Substitutions in an antibody Fv directed at a Streptomyces response regulator

The target was a Streptomyces response regulator transcription factor, possibly a single domain of it.

Target sequence: MTTLPPARYGTPLTGRELQILVRIAQGRTYAQIAADLGLSTASVCTHVRRLLAKLGARDRAHAVGIGMRTGLIGSHAVIRPGRRWLA

Starting Fv, numbered sequentially along each chain (heavy residues prefixed H:, light residues L:, target residues unprefixed): VH: QVQLVQSGAEVKKPGASVKVSCKASGYTFTDDDINWVRQAPGQGLEWMGWIDPEDGNTNYAQKVQGRVTMTADTSTSTAYMDLRSLRSDDTAVYYCARFLIAVSSGYLDYEDVWGQGTTVTVSS VL: DIVMTQTPLSLSVTPGQPASISCKSSQSLLLLGNPPLLYWYLQKPGQPPQLLIYEASNRFSGVPDRFSGSGSGTDFTLKISRVEAEDVGIYYCMQNDKSPYTFGQGTKVEIK

Structure prediction before any mutation:
């Protein structure tokens, strides 16, 4: 089992964290996200804490705002070589 | 270049087990799920489940729940799908895949990539 | 489970003519104001599936502009404006909005 490194500002989101951020932006609750992805609500909470730390977000609404501004969740995201999100 | 390379074809008898490997390269293996999808001869695609290599969590389709174990070895960047108690209707091509992670719109940093497929034949 | 139903299941097309494939989901794939998590794949003979369309209407990198996707809620459509010989294969819609992820039955497209 791979151990999770400490989440820190500027670290790229994992695919799981991005899946969760997209669904937060869609207005889904943690319980809905857990059911949709086949996760426990505790697991969703853990991933949310990690993505907030990585984005430097105060809360979920701020994380969605950052995601839209940086193109992680938006119509105009630009793919950059070797990056999972626009840095 | 992102690639998923699978192990070779298998022939099994009913009641046996099969373990298919899927070696990833060209990206950080722990960043995304590996999905397993199968296709019986002349039939459509059937999702079997995913494994998250970062933490080892899995999600299995109900049809194979209890008979499947998906694992990941981060030291070799290889995912495995172990299907037990094989039946004739498990005869299929088995694919591993890294699906494009959906965002609400726009371009993504990730690729949608499938392995070449592994034929598993279950016959008495 | 969300059941994905494609029509037609088989389509024979004269080269250069348009083609249209329907995909209907048993549950809505939309929440208010968000794109549906609906994908279209092409499986050419002897190959694994390849992505054409994501989020119902976005062409994946390198996909020709003769392919377009549309739809919302439960009704989705893939259109090919002019079918070419290289477009032969089986087309699948797929949803990954809710576990388990599900595919349509497939639509075989042939050139006549």
């Amino acid at each position: 089992m791979t151990t999770l490194p400490p989440a820190r500002y500027g670290t790229p989101l994992t695919g799981r964290e991005l899946q969760i951020l997209v669904r937060i932006a869609q207005g889904r609750t943690y319980a809905q996200i857990a059911a949709d992805l086949g996760l426990s609500t505790a697991s969703v909470c853990t991933h949310v804490r990690r993505l907030l730390a990585k984005l430097g977000a105060r809360d979920r609404a701020h994380a969605v705002g950052i995601g839209m501004r940086t193109g992680l969740i938006g119509s105009h995201a630009v793919i950059r070589p070797g990056r999972r999100w626009l840095a | 270049q992102v690639q998923l390379v699978q192990s070779g074809a298998e022939v099994k008898k009913p009641g046996a087990s099969v373990k298919v490997s899927c070696k990833a390269s060209g990206y950080t293996f722990t960043d995304d799920d590996i999905n397993w999808v199968r296709q019986a001869p002349g039939q459509g695609l059937e999702w079997m489940g995913w494994i998250d290599p970062e933490d080892g969590n899995t999600n299995y389709a109900q049809k194979v729940q209890g008979r499947v174990t998906m694992t990941a070895d981060t030291s070799t960047s290889t995912a495995y799908m172990d299907l037990r108690s094989l039946r004739s209707d498990d005869t299929a091509v088995y694919y591993c895949a890294r699906f494009l992670i959906a965002v609400s719109s726009g371009y993504l940093d990730y690729e949608d990539v499938w392995g070449q497929g592994t034929t598993v034949t279950v016959s008495s | 489970d969300i059941v994905m139903t494609q029509t037609p299941l088989s389509l024979s097309v004269t080269p250069g003519q348009p083609a249209s494939i329907s995909c209907k989901s048993s549950q809505s794939l939309l929440l208010l104001g968000n794109p549906p998590l609906l994908y279209w794949y092409l499986q050419k003979p002897g190959q694994p599936p390849q992505l054409l369309i994501y989020e119902a209407s976005n062409r994946f990198s390198g996909v020709p502009d003769r392919f377009s996707g549309s739809g919302s809620g439960t009704d989705f459509t893939l259109k090919i404006s002019r079918v070419e010989a290289e477009d032969v294969g089986i087309y699948y819609c797929m949803q990954n909005d809710k576990s388990p992820y599900t595919f349509g039955q497939g639509t075989k497209v042939e050139i006549k």

All structures and binding changes were computed rather than measured, and reflect how a prediction rated each variant's interface.

1. For the H:D31G/L:S99V mutant, the predicted strength of binding grew. The pose shifted, but both positions kept their backbone hydrogen bonds, H:Gly31 in CDR-H1 to Gly15 and L:Val99 in CDR-L3 to Asp36. The valine also packed against Leu37, a nonpolar contact that serine had lacked and a plausible source of the gain. This mutant became the working design.

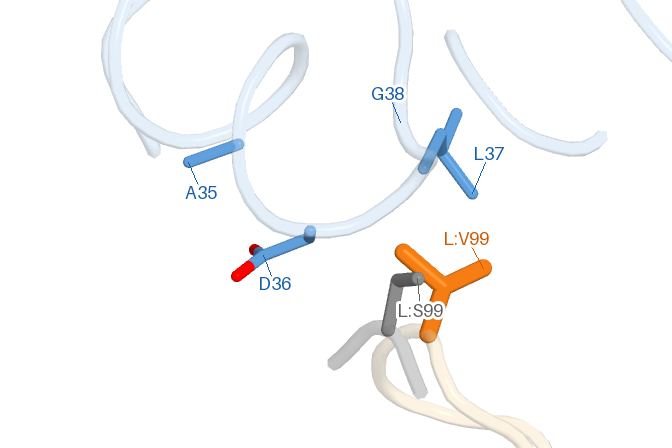
L:S99V beside target Asp36 and Leu37, with the old side chain gray, the new one orange and the target's residues blue. Each close-up shows one of several predicted models, with close polar atoms joined by dashes; a bond that most other predictions lack is treated as absent in the text.

2. The binder bearing H:Y107N, H:L108Y, H:Y110E and L:V99S underperformed the working design in the prediction. It could not be placed reliably on the target. The CDR-H3 residues replaced had at most brushed Ile79 and Arg80, whereas L:Val99 had supplied the Leu37 contact, making its reversion one possible cause.

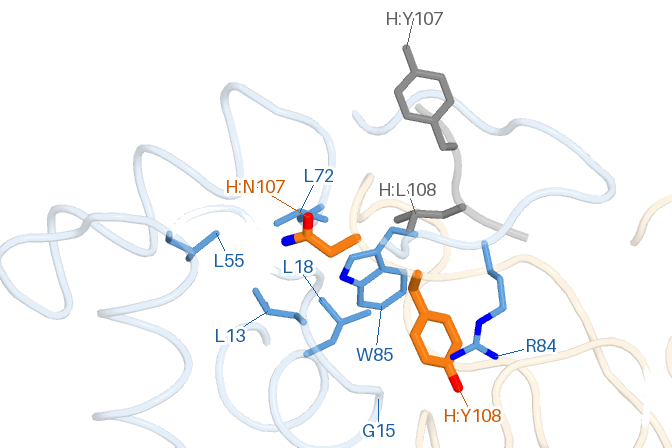
H:L108Y and H:Y107N, overlaid on the earlier pose, near target Leu13, Leu18 and Leu72.

3. After H:G31W and H:G106K, the binder showed about the same computed affinity as the working design. H:Trp31 kept the backbone bond to Gly15 and lay against Pro12, while H:Lys106 lost the glycine's faint contact with Arg80. In the shifted pose H:Tyr110 reached Leu18. Position H:31 apparently tolerated very different side chains, as suits a main-chain interaction. Neither substitution was kept.

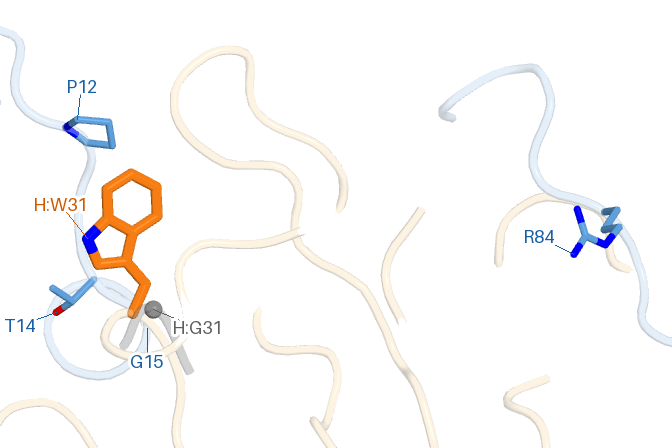
H:G31W near target Pro12, Thr14 and Gly15.

4. For the H:D33Q/H:D109W mutant, predicted binding weakened sharply. No dependable pose emerged. H:Asp33 in CDR-H1 had formed a salt bridge with Arg16, which neutral glutamine cannot reproduce. H:Asp109 had made no stable contact, so the lost charge pair was the likelier cause, although the bulky tryptophan may have contributed.

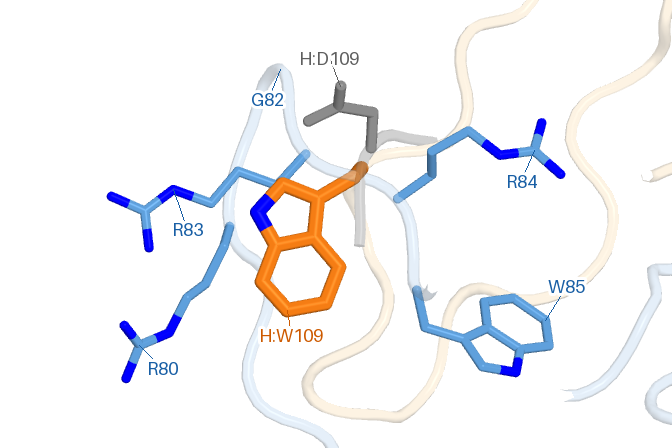
H:D109W, overlaid on the earlier pose, near target Arg80, Arg83 and Arg84.

5. The binder bearing H:A102Y and H:L108Y, both in CDR-H3, was predicted to outperform the working design. H:Ala102 had reached only Leu18, whereas the tyrosine spanned Leu18, Val22 and Ile73 and hydrogen-bonded to the Gly74 backbone. A ring with a polar tip seemed well suited to this hydrophobic patch edged by main chain. H:Tyr108 exchanged a marginal Arg80 contact for packing against Pro12. Elsewhere, H:Ser105 gained a backbone bond to Gly71, and L:Asp97 a salt bridge with Arg23. Both tyrosines were carried forward.

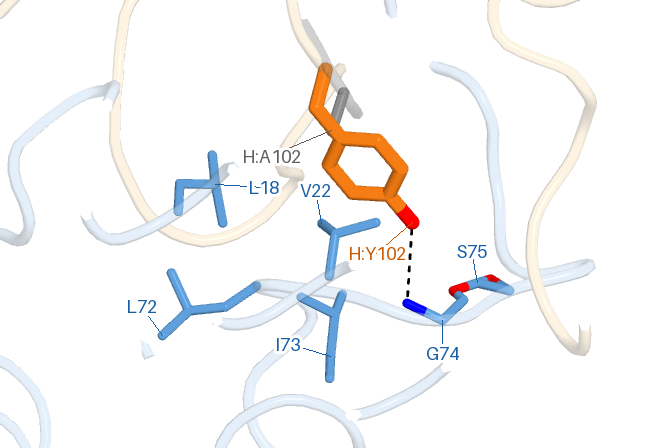
H:A102Y among target Leu18, Val22, Ile73 and Gly74.

6. After L:L30F, L:L32P, L:G33Y and L:L37F in CDR-L1, modelled affinity fell below that of the working design. L:Phe37 gained contact with Val22, but L:Phe30 found no partner and L:Tyr33 only skimmed Ala25, Gly74 and Ser75. Proline weakened the packing of L:Leu32 against Gln26, and H:Ser105 lost its backbone bond to Gly71. Adding a proline while removing a glycine may have constrained the loop unfavorably.

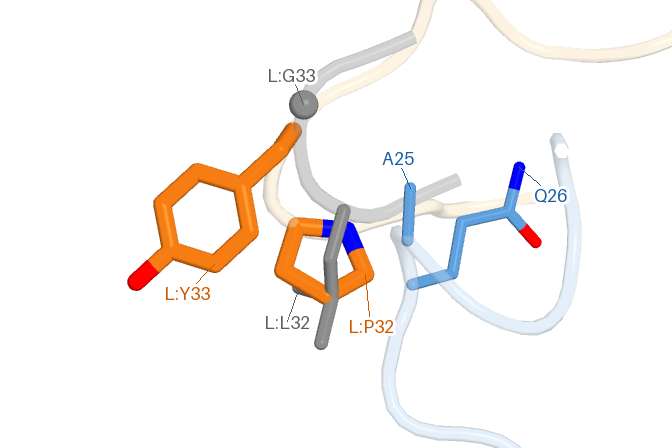
L:G33Y and L:L32P beside target Ala25 and Gln26.

7. For the H:Y108W/L:V99R mutant, the computed strength of binding dropped steeply. The prediction gave no trustworthy arrangement of the complex. Arginine put a long, charged side chain where valine had met Leu37, and tryptophan enlarged the ring that had rested against Pro12. Either could have been responsible.

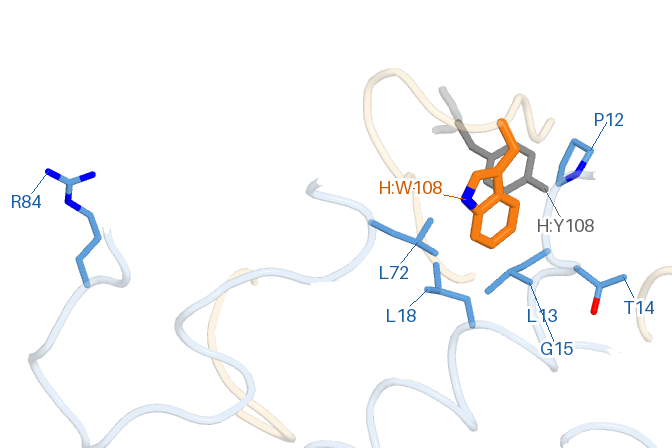
H:Y108W near target Pro12, Leu13 and Leu18.

8. The binder bearing H:Y107L and L:V99S fell far short of the working design in predicted binding. H:Tyr107 had covered Pro12, Leu13 and Leu72, of which leucine retained only Leu72. L:Ser99 kept the Asp36 backbone bond but gave up Leu37. H:Tyr102 also lost Ile73 and Gly74, H:Asn59 lost its bond to the Gly38 backbone, and L:Lys98 came close to the like-charged Arg28. The damage thus appeared to extend beyond the substituted sites.

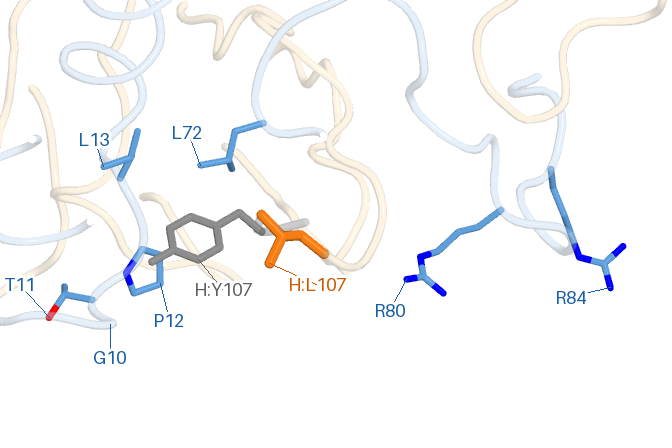
H:Y107L near target Pro12, Leu13 and Leu72.

9. After H:G106I and L:D97W, a loss in affinity was predicted. L:Trp97 preserved a backbone hydrogen bond to Arg23 and met Asp36, but forfeited the aspartate's salt bridges with Arg23 and Arg28. H:Ile106 packed against Gly71, and in the altered pose L:Leu31 gained Val22 and Arg23. This seemingly did not offset the lost charge pairs, or the lost contacts of H:Gly31 with Gly15 and H:Tyr102 with Ile73 and Gly74.

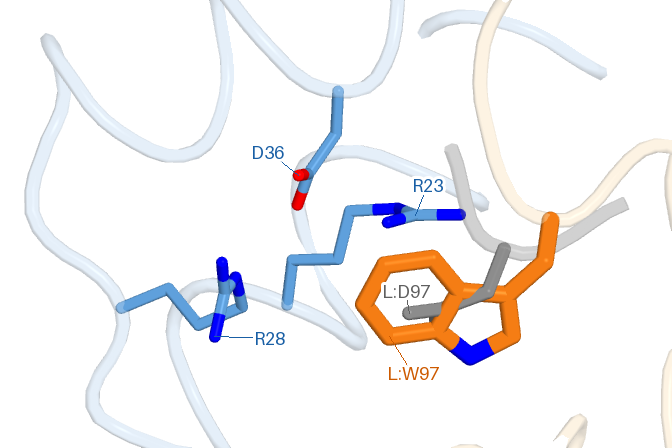
L:D97W beside target Arg23, Arg28 and Asp36.

10. For the mutant combining H:E54P, H:Y102W, H:S104V and H:Y108S, modelled binding weakened greatly. H:Trp102 covered Leu18, Gln19 and Val22 but missed Ile73 and Gly74. H:Val104 stayed against Leu72 but had no hydroxyl for the Gly71 backbone, and H:Ser108 left Pro12. H:Pro54 in CDR-H2 retained Leu4 and removed an acid near Glu17. The pose moved, forming hydrogen bonds to His47 and Ser43 but breaking the L:Asp97–Arg28 salt bridge. Together, these changes suggested a looser hold on the Gly71–Gly74 loop.

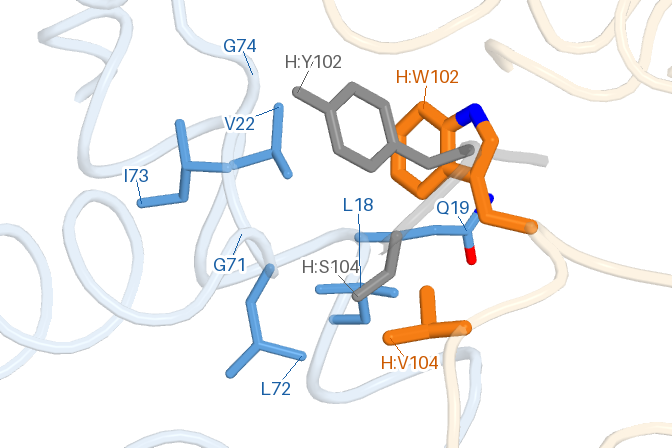
H:Y102W and H:S104V near target Leu18, Val22 and Gly71 to Gly74.

11. The binder bearing H:I101L and H:G106Y was computed to bind less well than the working design. H:Ile101 had lain against helical Gly15 and Gln19, whereas leucine, which branches farther from the backbone, kept only Gln19. The pose shifted, and H:Tyr106 merely grazed Gly10 and Leu86. A poorer fit to the helix or reduced CDR-H3 flexibility could explain the loss.

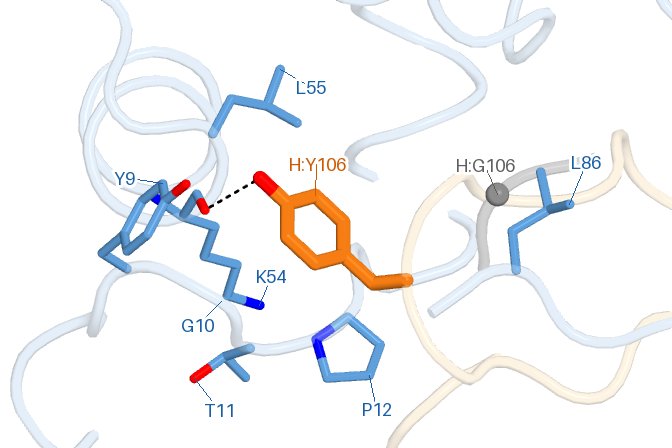
H:G106Y, with the old binder laid onto the new pose, near target Gly10 and Leu86.

12. After H:D55N, H:Y107K, H:Y110R and L:Y101D, the binder showed a large loss in predicted affinity. Its position on the target was uncertain. H:Tyr107 had contacted Pro12, Leu13 and Leu72, and H:Tyr110 had contacted Arg80 and Pro81, while the other two residues had been peripheral. New positive charges near the arginine-rich tail of the target may have been repelled, as may have been disfavored an acid at L:101 close to nonpolar Leu37.

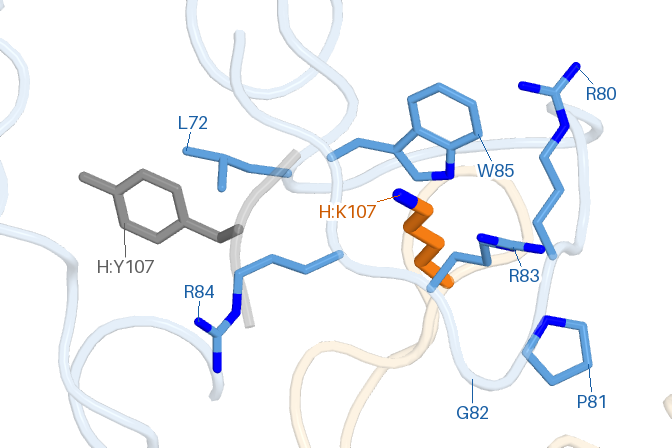
H:Y107K, overlaid on the earlier pose, near target Leu72, Arg80, Arg83 and Arg84.

13. For the H:S105Y/L:L32A mutant, the predicted strength of binding was essentially unchanged. H:Tyr105 traded the serine's hydrogen bonds to Gly71 for packing and a hydrogen bond with His76. L:Ala32 kept only a trace of the leucine's contact with Gln26, and H:Asn59 lost its Gly38 bond. Gains and losses may have cancelled, and the working design was retained.

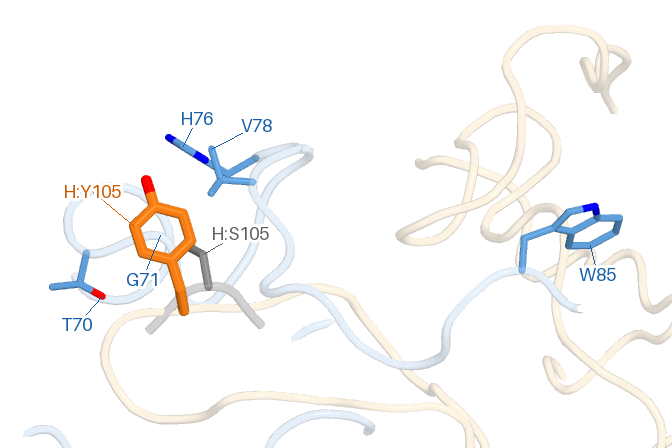
H:S105Y near target Gly71, His76 and Val78.

14. The binder bearing H:Y107N, H:Y110E, L:P35Q and L:P36Y outperformed the working design by a wide predicted margin. The heavy-chain substitutions gave up packing, leaving H:Asn107 just within reach of Leu18 and H:Glu110 of Arg80. Neither CDR-L1 proline had held a stable contact, and nor did L:Tyr36, but L:Gln35 hydrogen-bonded to the Gly74 backbone and lay against Ser75. L:Leu30 gained a backbone bond to Gln26, H:Trp50 bonded to the Leu37 backbone and H:Asn59 settled against Gly38, although H:Ser105 lost its backbone bond to Gly71. Since the same heavy-chain pair had appeared in the weaker second mutant, removing the prolines plausibly helped by letting CDR-L1 adapt, though this was not isolated. All four substitutions entered the working design.

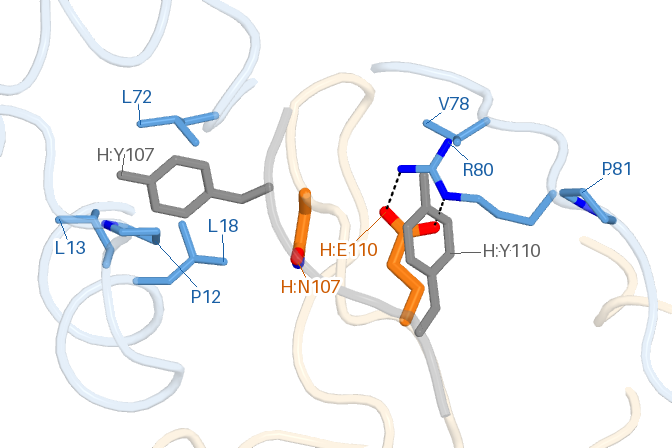
H:Y107N and H:Y110E near target Leu18, Leu72 and Arg80.

15. After L:K98Q and L:V99S in CDR-L3, computed affinity declined. Glutamine lay against Asp36 as lysine had, though without a complementary charge. Serine again kept the Asp36 backbone bond and lost Leu37. H:Trp50 and H:Asn59 lost their bonds to the Leu37 and Gly38 backbone, while H:Ser105 regained Gly71. The valine may therefore have helped seat this whole stretch of the target.

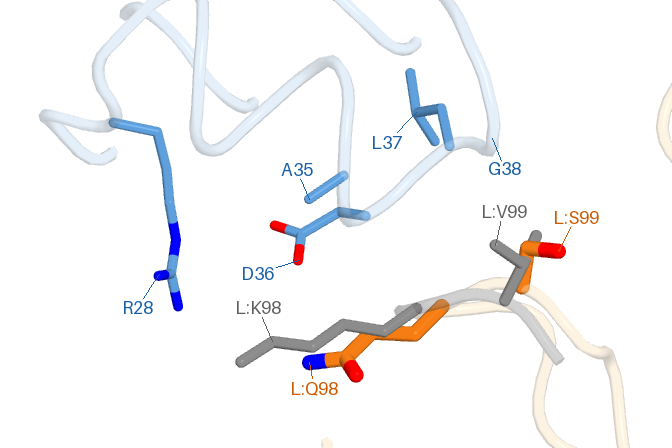
L:V99S and L:K98Q beside target Asp36, Leu37 and Gly38.

16. For the mutant combining H:D52R, H:E54V, L:Q35L and L:K98Y, predicted binding fell markedly. No reliable complex was obtained. Arginine reversed the charge of a CDR-H2 residue that had paired with Arg16, making repulsion a likely factor. Leucine could not supply the side-chain hydrogen bonding of L:Gln35 at Gly74, and the residues touching Leu4 and Asp36 changed too, so the causes could not be separated.

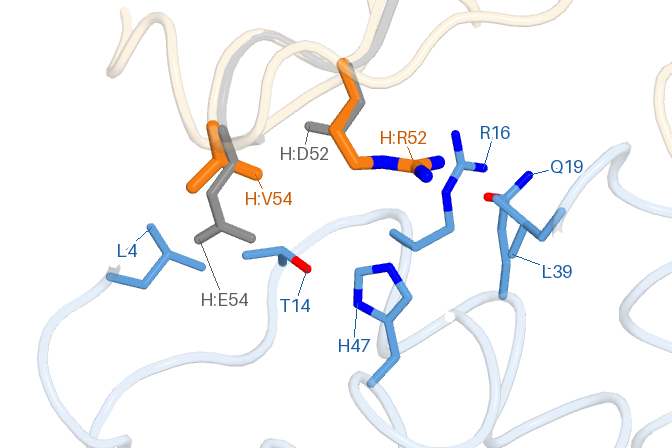
H:D52R and H:E54V, overlaid on the earlier pose, near target Leu4, Arg16 and His47.

17. The binder bearing H:S104A and H:D112E in CDR-H3 underperformed the working design in modelled binding. H:Ser104 had hydrogen-bonded to the backbone of Gly71 and Leu72, whereas alanine only rested against Leu72. H:Glu112 came marginally within reach of Arg83. Although H:Ser105 took up bonds to Gly71, the H:Asp52–Arg16 salt bridge and the H:Glu54 contact with Leu4 disappeared. The missing hydroxyl probably mattered, but the local contacts did not explain those distant losses.

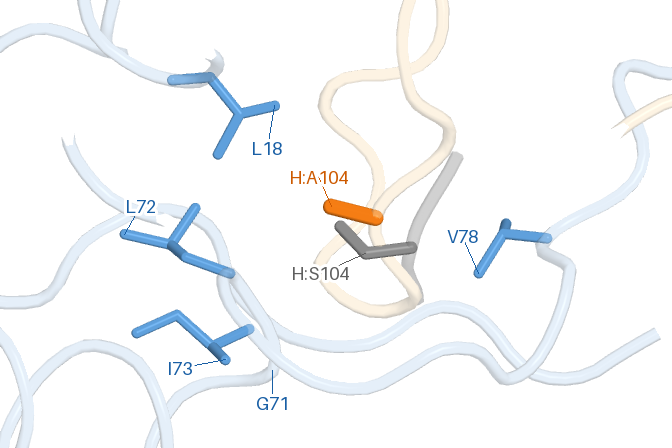
H:S104A beside target Gly71, Leu72 and Ile73.

18. After H:D52Y, H:S105N, L:S61Y and L:D97W, the binder was predicted to lose affinity. H:Tyr52 packed against Arg16 and His47 and hydrogen-bonded to Thr14, while L:Trp97 lay against Arg28 and Asp36, but both had given up salt bridges. L:Tyr61 in CDR-L2 newly reached Pro81 and Arg83. H:Asn105 formed a backbone bond to Gly71 as H:Ser104 and H:Gly106 lost their bonds to that residue. Aromatic packing appeared a poor replacement for charge pairing with the target's arginines.

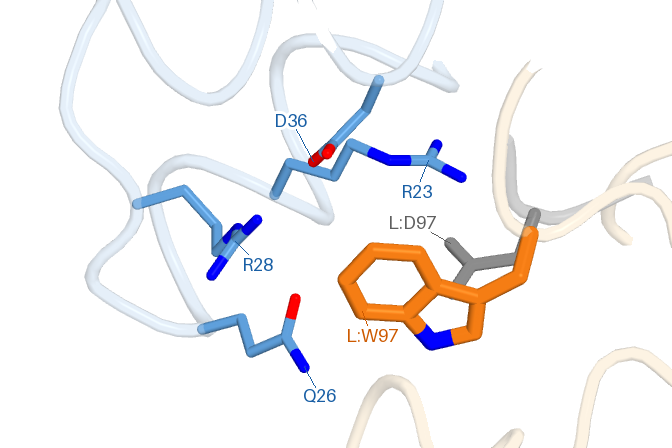
L:D97W near target Arg23, Gln26, Arg28 and Asp36.

The best design overall was mutant 14, which carried H:D31G, H:A102Y, H:Y107N, H:L108Y, H:Y110E, L:P35Q, L:P36Y and L:S99V. Its interface was modelled with confidence, and its predicted binding far exceeded that of the starting Fv.

Final sequence: VH: QVQLVQSGAEVKKPGASVKVSCKASGYTFTGDDINWVRQAPGQGLEWMGWIDPEDGNTNYAQKVQGRVTMTADTSTSTAYMDLRSLRSDDTAVYYCARFLIYVSSGNYDEEDVWGQGTTVTVSS VL: DIVMTQTPLSLSVTPGQPASISCKSSQSLLLLGNQYLLYWYLQKPGQPPQLLIYEASNRFSGVPDRFSGSGSGTDFTLKISRVEAEDVGIYYCMQNDKVPYTFGQGTKVEIK

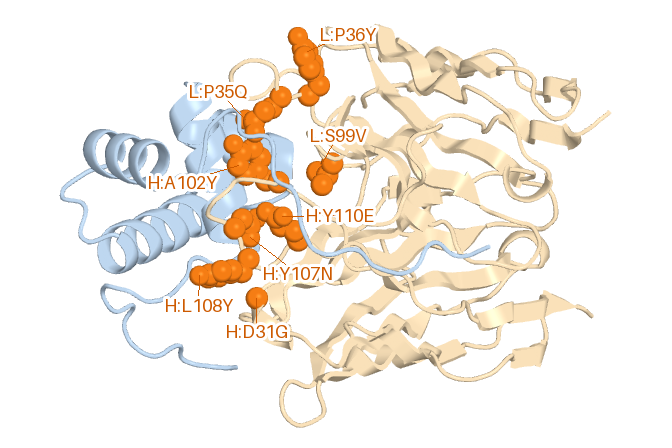
The final complex, with the target pale blue, the binder pale orange and the side chains that differ from the start as orange spheres.

Because substitutions were always made in groups, the preferences of individual positions remained inferences. The predictions favored acids opposite the target's arginines: H:Asp33 and H:Asp52 for Arg16, and L:Asp97 for Arg23 and Arg28. They favored nonpolar side chains of matching shape, with H:Tyr102 across Leu18, Val22 and Ile73, H:Ile101 against Gly15 and Gln19, L:Val99 against Leu37, and H:Trp50 against Arg16 and Leu39. The target's exposed backbone at Gly71–Ser75 was best met by polar groups from H:Ser104, L:Gln35 and the hydroxyl of H:Tyr102. CDR-L1 without its paired prolines also laid L:Leu31 and L:Leu32 against Val22.

The predictions disfavored mutants that removed or reversed those acids, put serine or arginine at L:99, lost the hydroxyl at H:104, or placed tryptophan at H:102 or H:108. Larger side chains at H:106 never accompanied a gain, whereas H:31 and H:105 appeared tolerant. Added aromatic contacts did not make up for lost salt bridges in any mutant tested.